Interviewer: The target is deazaflavin-dependent nitroreductase: MSEPRTSNPRPPRYLKQMNKVVVAVGKLGIPVGPAMVLTVPGRKTGTPRSTPMTPFVVHGEMYAVAGYPGAHWALNARAAGTGTLTRGRKSRPVKITELTVDEARPVLREFPVQVPVGVKFAKSSGMVTEGTPDEFESLAGRLAVFRFDPLG

The starting minibinder is: SETLEEIVLEVFDLLLDVKEFEPYIYANNEPEQAEAIIRNFKNFMEEEKEEIFKKLEEASSEEEKEEIRKEAGSIFTFMFFLMLEVLQSNEQ

Here is the predicted structure of the unmutated complex.
């Protein structure tokens, strides 16, 4: 902490690489864009942290599942309890509610229907084997699940 | 203009060039966890690359190619956001 800041910080190298990915994916003619961005303060620094995400809807409610145990955006969201969801130029405040294990079960059961690529990743990483709704339901308590509700 | 095969290859190559991401993953995670994140990401992308190119080689109609384009797009979108999730865990 005691070291002075450099006067001209450089952007992280991963940003250049991720921008190249955005440009290349754009050539497919499929916009990356209906993603929303969740902004919450970092739990240690207080600095605003923005995470692009694609929430999914179950029975009219909007949810997100952390991609792996201990995901930092999930830890920040849990600590904050509120945040800002942005799509394009429109931002709105949201209440962020982490679901209990019992509440998460039916939501995780719907995950394979709503996010099929996520099933492939979970199988590849060994998180599930068959990718059934029962297996995803059993992840309740291991992966954080959040509901987003409008504030105001 | 680029072919579907060329675009898909470019995106896989960009995502699989993990040395641009590794320092940030290690900065925010214990070494064992960082190694697992990187391994899982690479394994998934390599598996999907092999499957997509197998499908492209076997495709015989524009309808089949369109379905492959949609599938590749879904994979890239998912992995793009998953990698951003991992990279943003840098609390600095």
């Amino acid at each position: 902490m005691s070291e002075p800041r450099t006067s001209n910080p450089r952007p992280p190298r991963y940003l250049k690489q991720m921008n190249k990915v955005v440009v290349a994916v754009g050539k497919l003619g499929i916009p990356v864009g209906p993603a929303m961005v969740l902004t919450v303060p970092g739990r240690k620094t207080g600095t605003p942290r923005s995470t692009p995400m694609t929430p999914f809807v179950v029975h009219g409610e909007m949810y997100a599942v952390a991609g792996y145990p201990g995901a930092h955006w999930a830890l920040n969201a849990r600590a904050a309890g509120t945040g800002t969801l942005t799509r394009g130029r429109k931002s709105r405040p949201v209440k962020i509610t982490e679901l209990t294990v019992d509440e998460a079960r039916p939501v995780l059961r719907e995950f394979p229907v709503q996010v099929p690529v996520g099933v492939k990743f979970a199988k590849s990483s060994g998180m599930v084997t068959e990718g059934t709704p029962d297996e995803f339901e059993s992840l309740a308590g291991r992966l954080a699940v959040f509901r987003f509700d409008p504030l105001g | 203009s680029e072919t579907l095969e060329e675009i898909v290859l470019e995106v896989f190559d960009l995502l699989l060039d993990v040395k641009e991401f590794e320092p940030y993953i290690y900065a925010n995670n214990e070494p064992e966890q960082a190694e697992a994140i990187i391994r899982n990401f690479k394994n998934f992308m390599e598996e999907e690359k092999e499957e997509i190119f197998k499908k492209l080689e076997e495709a015989s109609s524009e309808e089949e190619k369109e379905e492959i384009r949609k599938e590749a797009g879904s994979i890239f979108t998912f992995m793009f956001f998953l990698m951003l999730e991992v990279l943003q865990s840098n609390e600095q």

Designer: All structures and binding changes here are computed predictions, not measurements.

Interviewer: Binder Phe78 sits against target Val115, Val117, Gly118 and Phe121. What does Phe78 to Tyr do to binding strength?

Designer: Predicted strength decreases, so the starting design remains the incumbent. Tyr78 loses Val115, and binder Glu85 loses its hydrogen bond to the target's Gly67 backbone. A hydroxyl probably suits this greasy patch poorly.

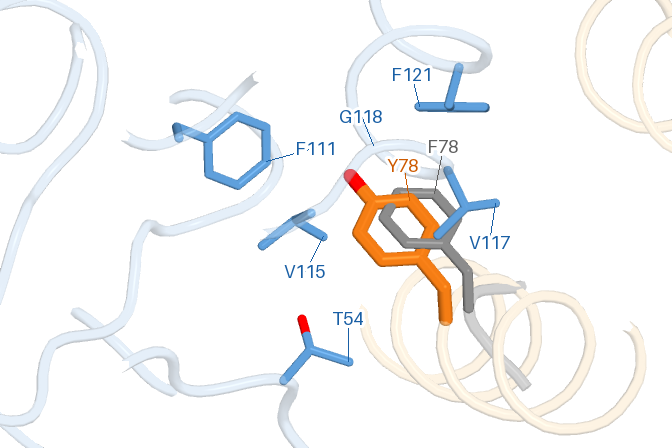
Phe78 to Tyr, with the old side chain gray, the new one orange, and target residues including Val115, Val117 and Phe121 blue. In every panel, a dashed line is a polar contact in that particular model; some don't hold up in repeat predictions, and the text doesn't count them.

Interviewer: Binder Leu14 touches target Lys20 and Val21, and its backbone hydrogen-bonds to Gln17. Does Leu14 to Arg tend to improve or spoil binding?

Designer: It tends to spoil predicted binding. The contacts survive, but arginine puts a positive charge near Lys20, and the two likely repel.

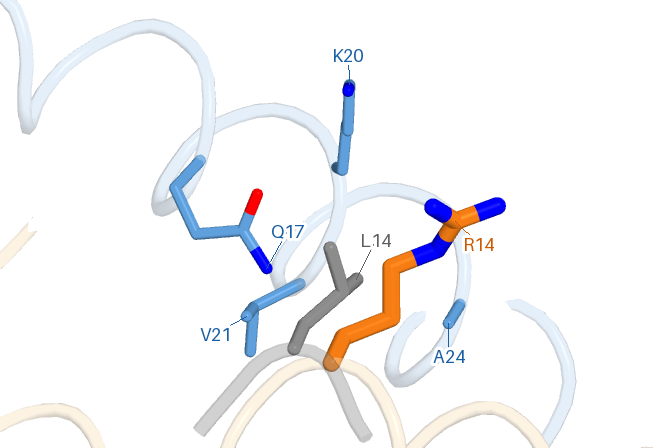
Leu14 to Arg beside target Gln17, Lys20 and Val21.

Interviewer: Binder Phe44 contacts target Lys120, Phe121 and Ser124, while binder Ser89 meets target His72. Is binding lower or higher after Phe44 to Trp with Ser89 to Tyr?

Designer: Far lower, by prediction. The variant has no reliable modelled placement, so contacts cannot tell us which mutation is responsible.

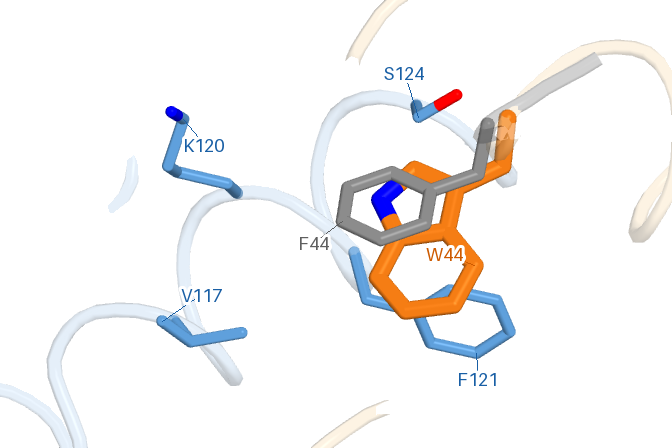
Phe44 to Trp, overlaid on the incumbent's pose, near target Lys120, Phe121 and Ser124.

Interviewer: Asn29, in a binder loop, has no lasting contact with the target. Does Asn29 to Tyr damage the interface?

Designer: No, binding is predicted to benefit, and this variant becomes the incumbent. Tyr29 only grazes target Tyr68, Pro69 and Ala71. However, binder Phe41 now reaches target Tyr68 and Phe121, and binder Glu85 hydrogen-bonds to the Tyr68 backbone, though binder Met83 loses target Met18. The benefit may be largely indirect.

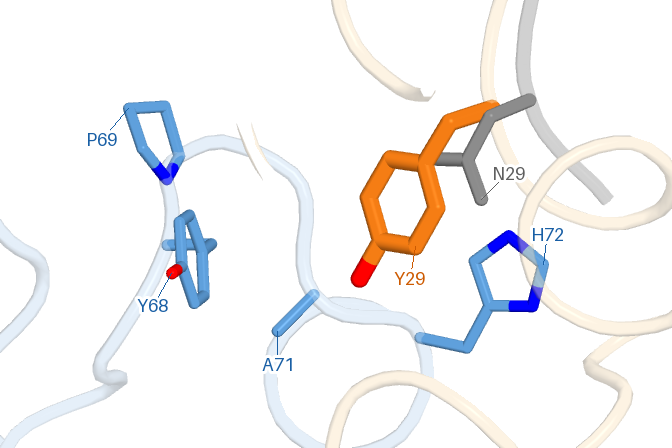
Asn29 to Tyr beside target Tyr68, Pro69 and Ala71.

Interviewer: Asn90, in the binder's tail, rests against target His72 and hydrogen-bonds to it through its own backbone. Does Asn90 to Pro strengthen binding?

Designer: No, modelled binding gets weaker. Pro90 still touches His72, but the hydrogen bond goes, as do the contacts of binder Phe41 and Glu85 with target Tyr68. Proline lacks an amide hydrogen and restricts the backbone, either of which could explain this.

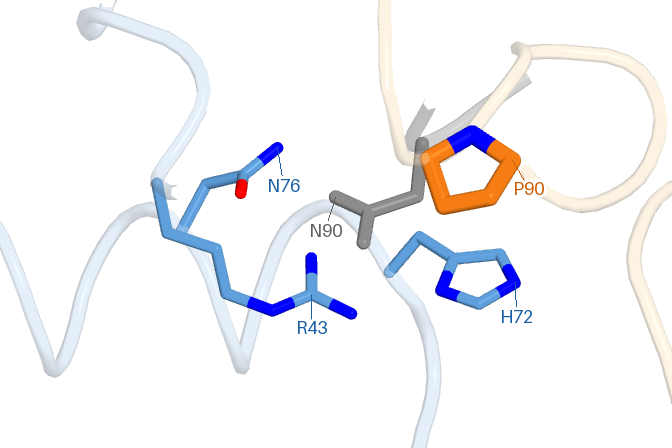
Asn90 to Pro near target Arg43, His72 and Asn76.

Interviewer: Binder Glu20 forms a salt bridge with target Arg13 and touches Gln17. Binder Glu85 contacts target Ala66, Ala71 and Trp73, and hydrogen-bonds to the Gly67 and Tyr68 backbone. Does Glu20 to Gly with Glu85 to Gln undermine what the incumbent does well?

Designer: No, the pair is predicted to build on it, and both carry forward. Gly20 loses the salt bridge, while binder Asp17 gains a backbone hydrogen bond to target Gln17. Gln85 shifts to target Thr51 and Pro52, bonding to the latter's backbone. Unlike glutamate, glutamine's side chain can donate a hydrogen bond, which may help, but neither mutation is tested alone.

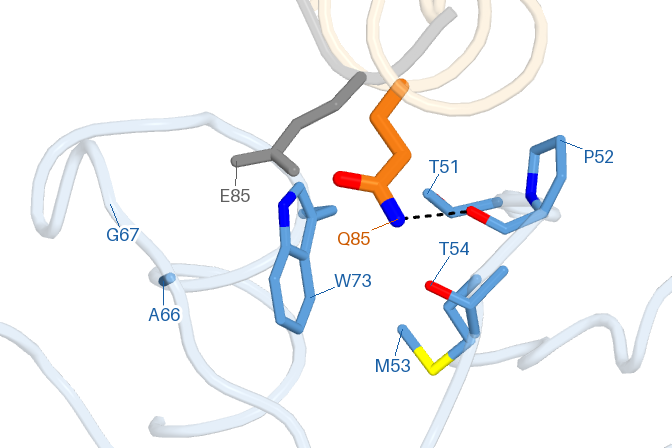
Glu85 to Gln among target Thr51, Pro52, Gly67 and Trp73.

Interviewer: Binder Phe78 now touches target Val117, Gly118 and Phe121, and binder Glu91 skims target Arg43, Arg49, His72 and Asn76. What is the impact of Phe78 to Tyr with Glu91 to Asp?

Designer: Computed binding strength decreases sharply. Tyr78 keeps those neighbours, and the Asp91 backbone hydrogen-bonds to Arg43, so the contacts don't explain the drop. Tyrosine is suspect because it also hurts alone.

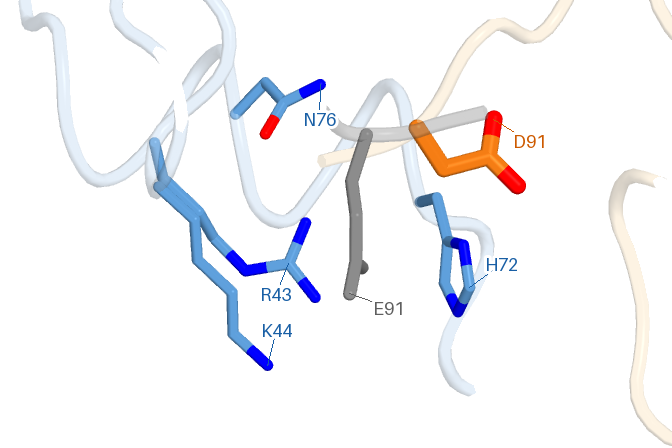
Glu91 to Asp near target Arg43, His72 and Asn76.

Interviewer: With binder Phe78 on that same patch and Ser89 only brushing target His72, does Phe78 to Leu with Ser89 to Tyr improve or spoil binding?

Designer: It is predicted to spoil it badly, and no dependable bound arrangement emerges. Both variants containing Tyr89 behave this way, suggesting that the bulky ring fits poorly, but each carries another mutation.

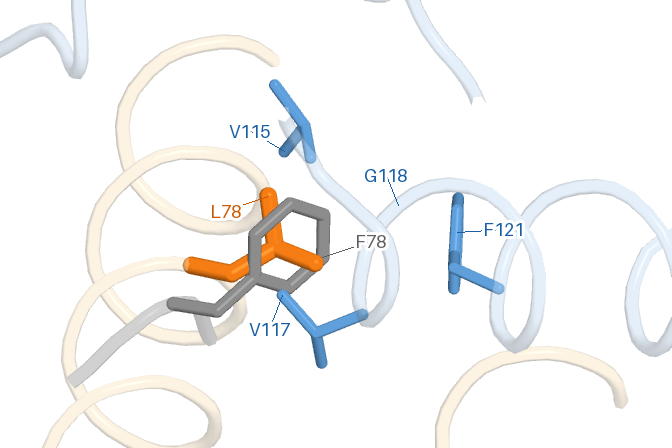
Phe78 to Leu beside target Val117, Gly118 and Phe121.

Interviewer: Leu15, in the binder's first helix, leans on target Val21. Is binding lower or higher after Leu15 to Met?

Designer: Lower, in the prediction. Met15 still meets Val21, while binder Phe80 loses target Val32 and other contacts form elsewhere. The cause is unclear, though flexible methionine may fit less snugly than leucine.

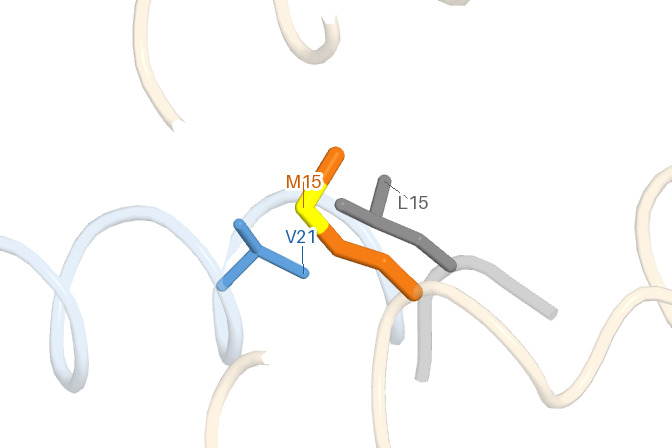
Leu15 to Met beside target Val21.

Interviewer: Binder Tyr24 lies against target Pro12 and Tyr14 and hydrogen-bonds to the Arg13 backbone. Does Tyr24 to Phe, together with Phe78 to Lys at the target's Phe121 patch, damage the interface?

Designer: Yes, binding is expected to suffer greatly, and the binder cannot be placed with confidence. Removing a hydrogen-bonding hydroxyl and putting a charge against a nonpolar surface could each be costly.

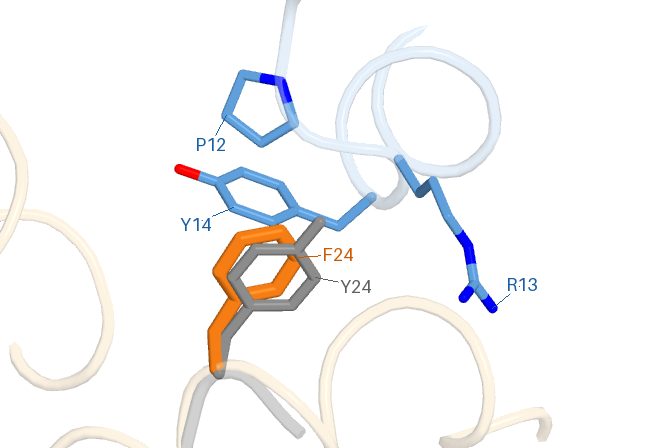
Tyr24 to Phe, overlaid on the incumbent's pose, near target Pro12, Arg13 and Tyr14.

Interviewer: Binder Leu4 just reaches target Leu28, and binder Met79 contacts target Phe121. Does Leu4 to Tyr with Met79 to Val strengthen binding?

Designer: No, predicted binding gets much weaker. Tyr4 settles against Leu28, but binder Arg69 stops packing there, and Val79 holds no stable target contact. Valine is probably too short to reach Phe121, although the two effects cannot be separated.

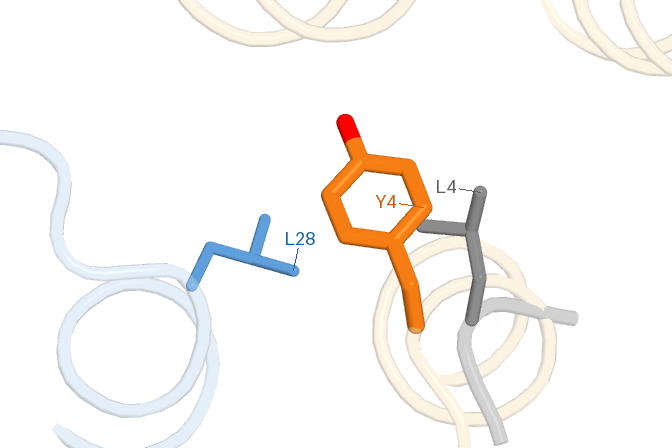
Leu4 to Tyr beside target Leu28.

Interviewer: Binder Phe81 covers target Val32, Ala35 and Thr54. Does Phe81 to Asn undermine the incumbent?

Designer: No, it keeps pace in the prediction, though it isn't adopted. Asn81 makes only glancing contact with Ala35 and Thr54, and binder Gln92 gains a backbone hydrogen bond with target Arg43. Either the ring contributes little or that bond compensates.

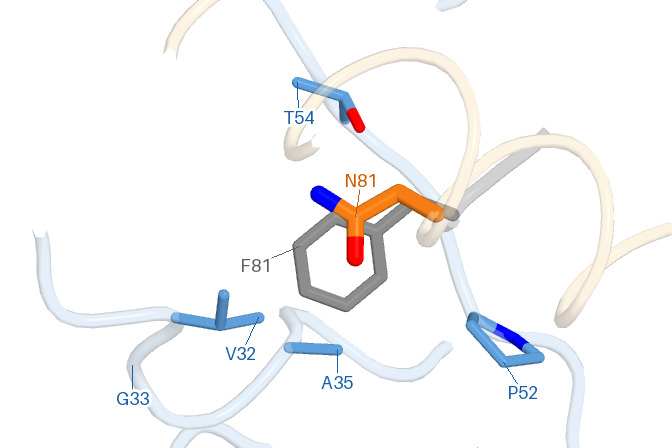
Phe81 to Asn near target Val32, Ala35 and Thr54.

Interviewer: Leu82, in the binder's fourth helix, touches target Phe121. How does Leu82 to Phe affect binding strength?

Designer: Predicted strength increases, making this the incumbent. Phe82 keeps that contact, and binder Asn40, Phe44 and Asn90 gain contacts with target Phe121, Val117 and Arg49, respectively. The larger ring plausibly fills the space around Phe121 better.

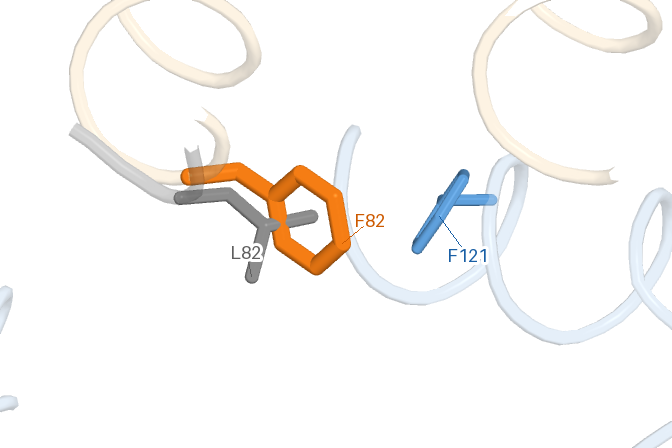
Leu82 to Phe beside target Phe121.

Interviewer: Binder Glu91 now has a salt bridge with target Arg49, and its backbone hydrogen-bonds to Arg49 and Asn76. Does Glu91 to Asp alone improve or spoil binding?

Designer: It seems to do neither in the prediction, so Glu91 stays. The shorter Asp91 retains only the Asn76 bond, suggesting that the Arg49 links add little. This also points toward Tyr78 in the earlier pairing, although the incumbent has since changed.

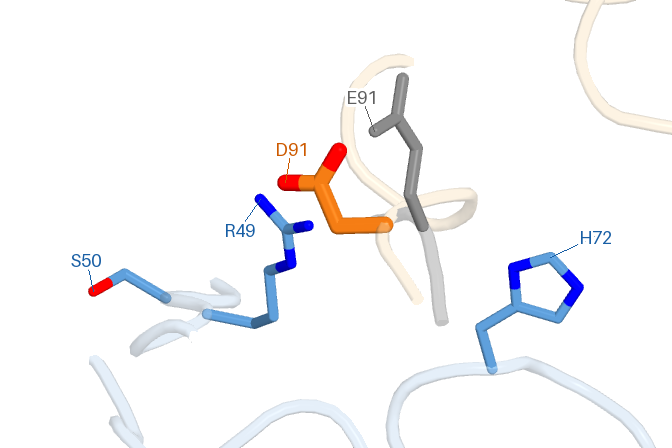
Glu91 to Asp near target Arg49, Ser50 and His72.

Interviewer: Binder Glu91 has those same links, and binder Phe78 contacts target Val115, Val117, Gly118 and Phe121. Is binding lower or higher after Phe78 to Asn with Glu91 to Pro?

Designer: Predicted binding is far lower, with no trustworthy complex to inspect. Small, polar asparagine likely covers the patch poorly, and proline may distort the tail, but their shares are unknown.

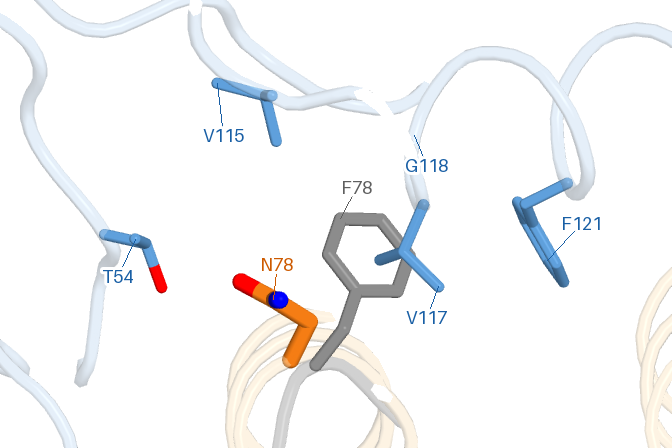
Phe78 to Asn among target Val115, Val117, Gly118 and Phe121.

Interviewer: Which design comes out best overall?

Designer: The one carrying Glu20 to Gly, Asn29 to Tyr, Leu82 to Phe and Glu85 to Gln. It has a confidently modelled interface and is predicted to bind far better than the start. Its sequence is: SETLEEIVLEVFDLLLDVKGFEPYIYANYEPEQAEAIIRNFKNFMEEEKEEIFKKLEEASSEEEKEEIRKEAGSIFTFMFFFMLQVLQSNEQ

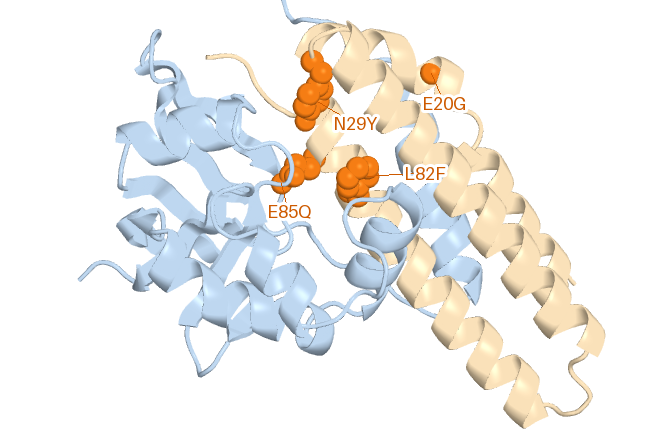
The final complex, with the target pale blue, the binder pale orange and side chains that differ from the start as orange spheres.

Interviewer: What does this target want from a binder?

Designer: The predictions favor large nonpolar side chains around target Val117 and Phe121, supplied by binder Phe44, Phe78, Met79 and Phe82. The clearest evidence is for phenylalanine at 82, which beats leucine, and at 78, where every variant replacing it fares worse. The binder's Phe81 is more forgiving.

Binder Leu14, Leu15, Phe21, Tyr24 and Phe80 line the target helix bearing Tyr14, Met18 and Val21, with leucine preferred over the replacements tried at binder positions 14 and 15. The predictions also favor binder Tyr29 near target Tyr68 and, as a pair, binder Gly20 and Gln85, the latter bonding to the target's Pro52 backbone. Binder position 91 accepts either acidic residue.

They disfavor positive charge beside target Lys20, a hydroxyl on the binder's ring at 78, and proline at 90. Binder Trp44, Val79 and Tyr89 deserve caution too, though that evidence comes only from paired mutations.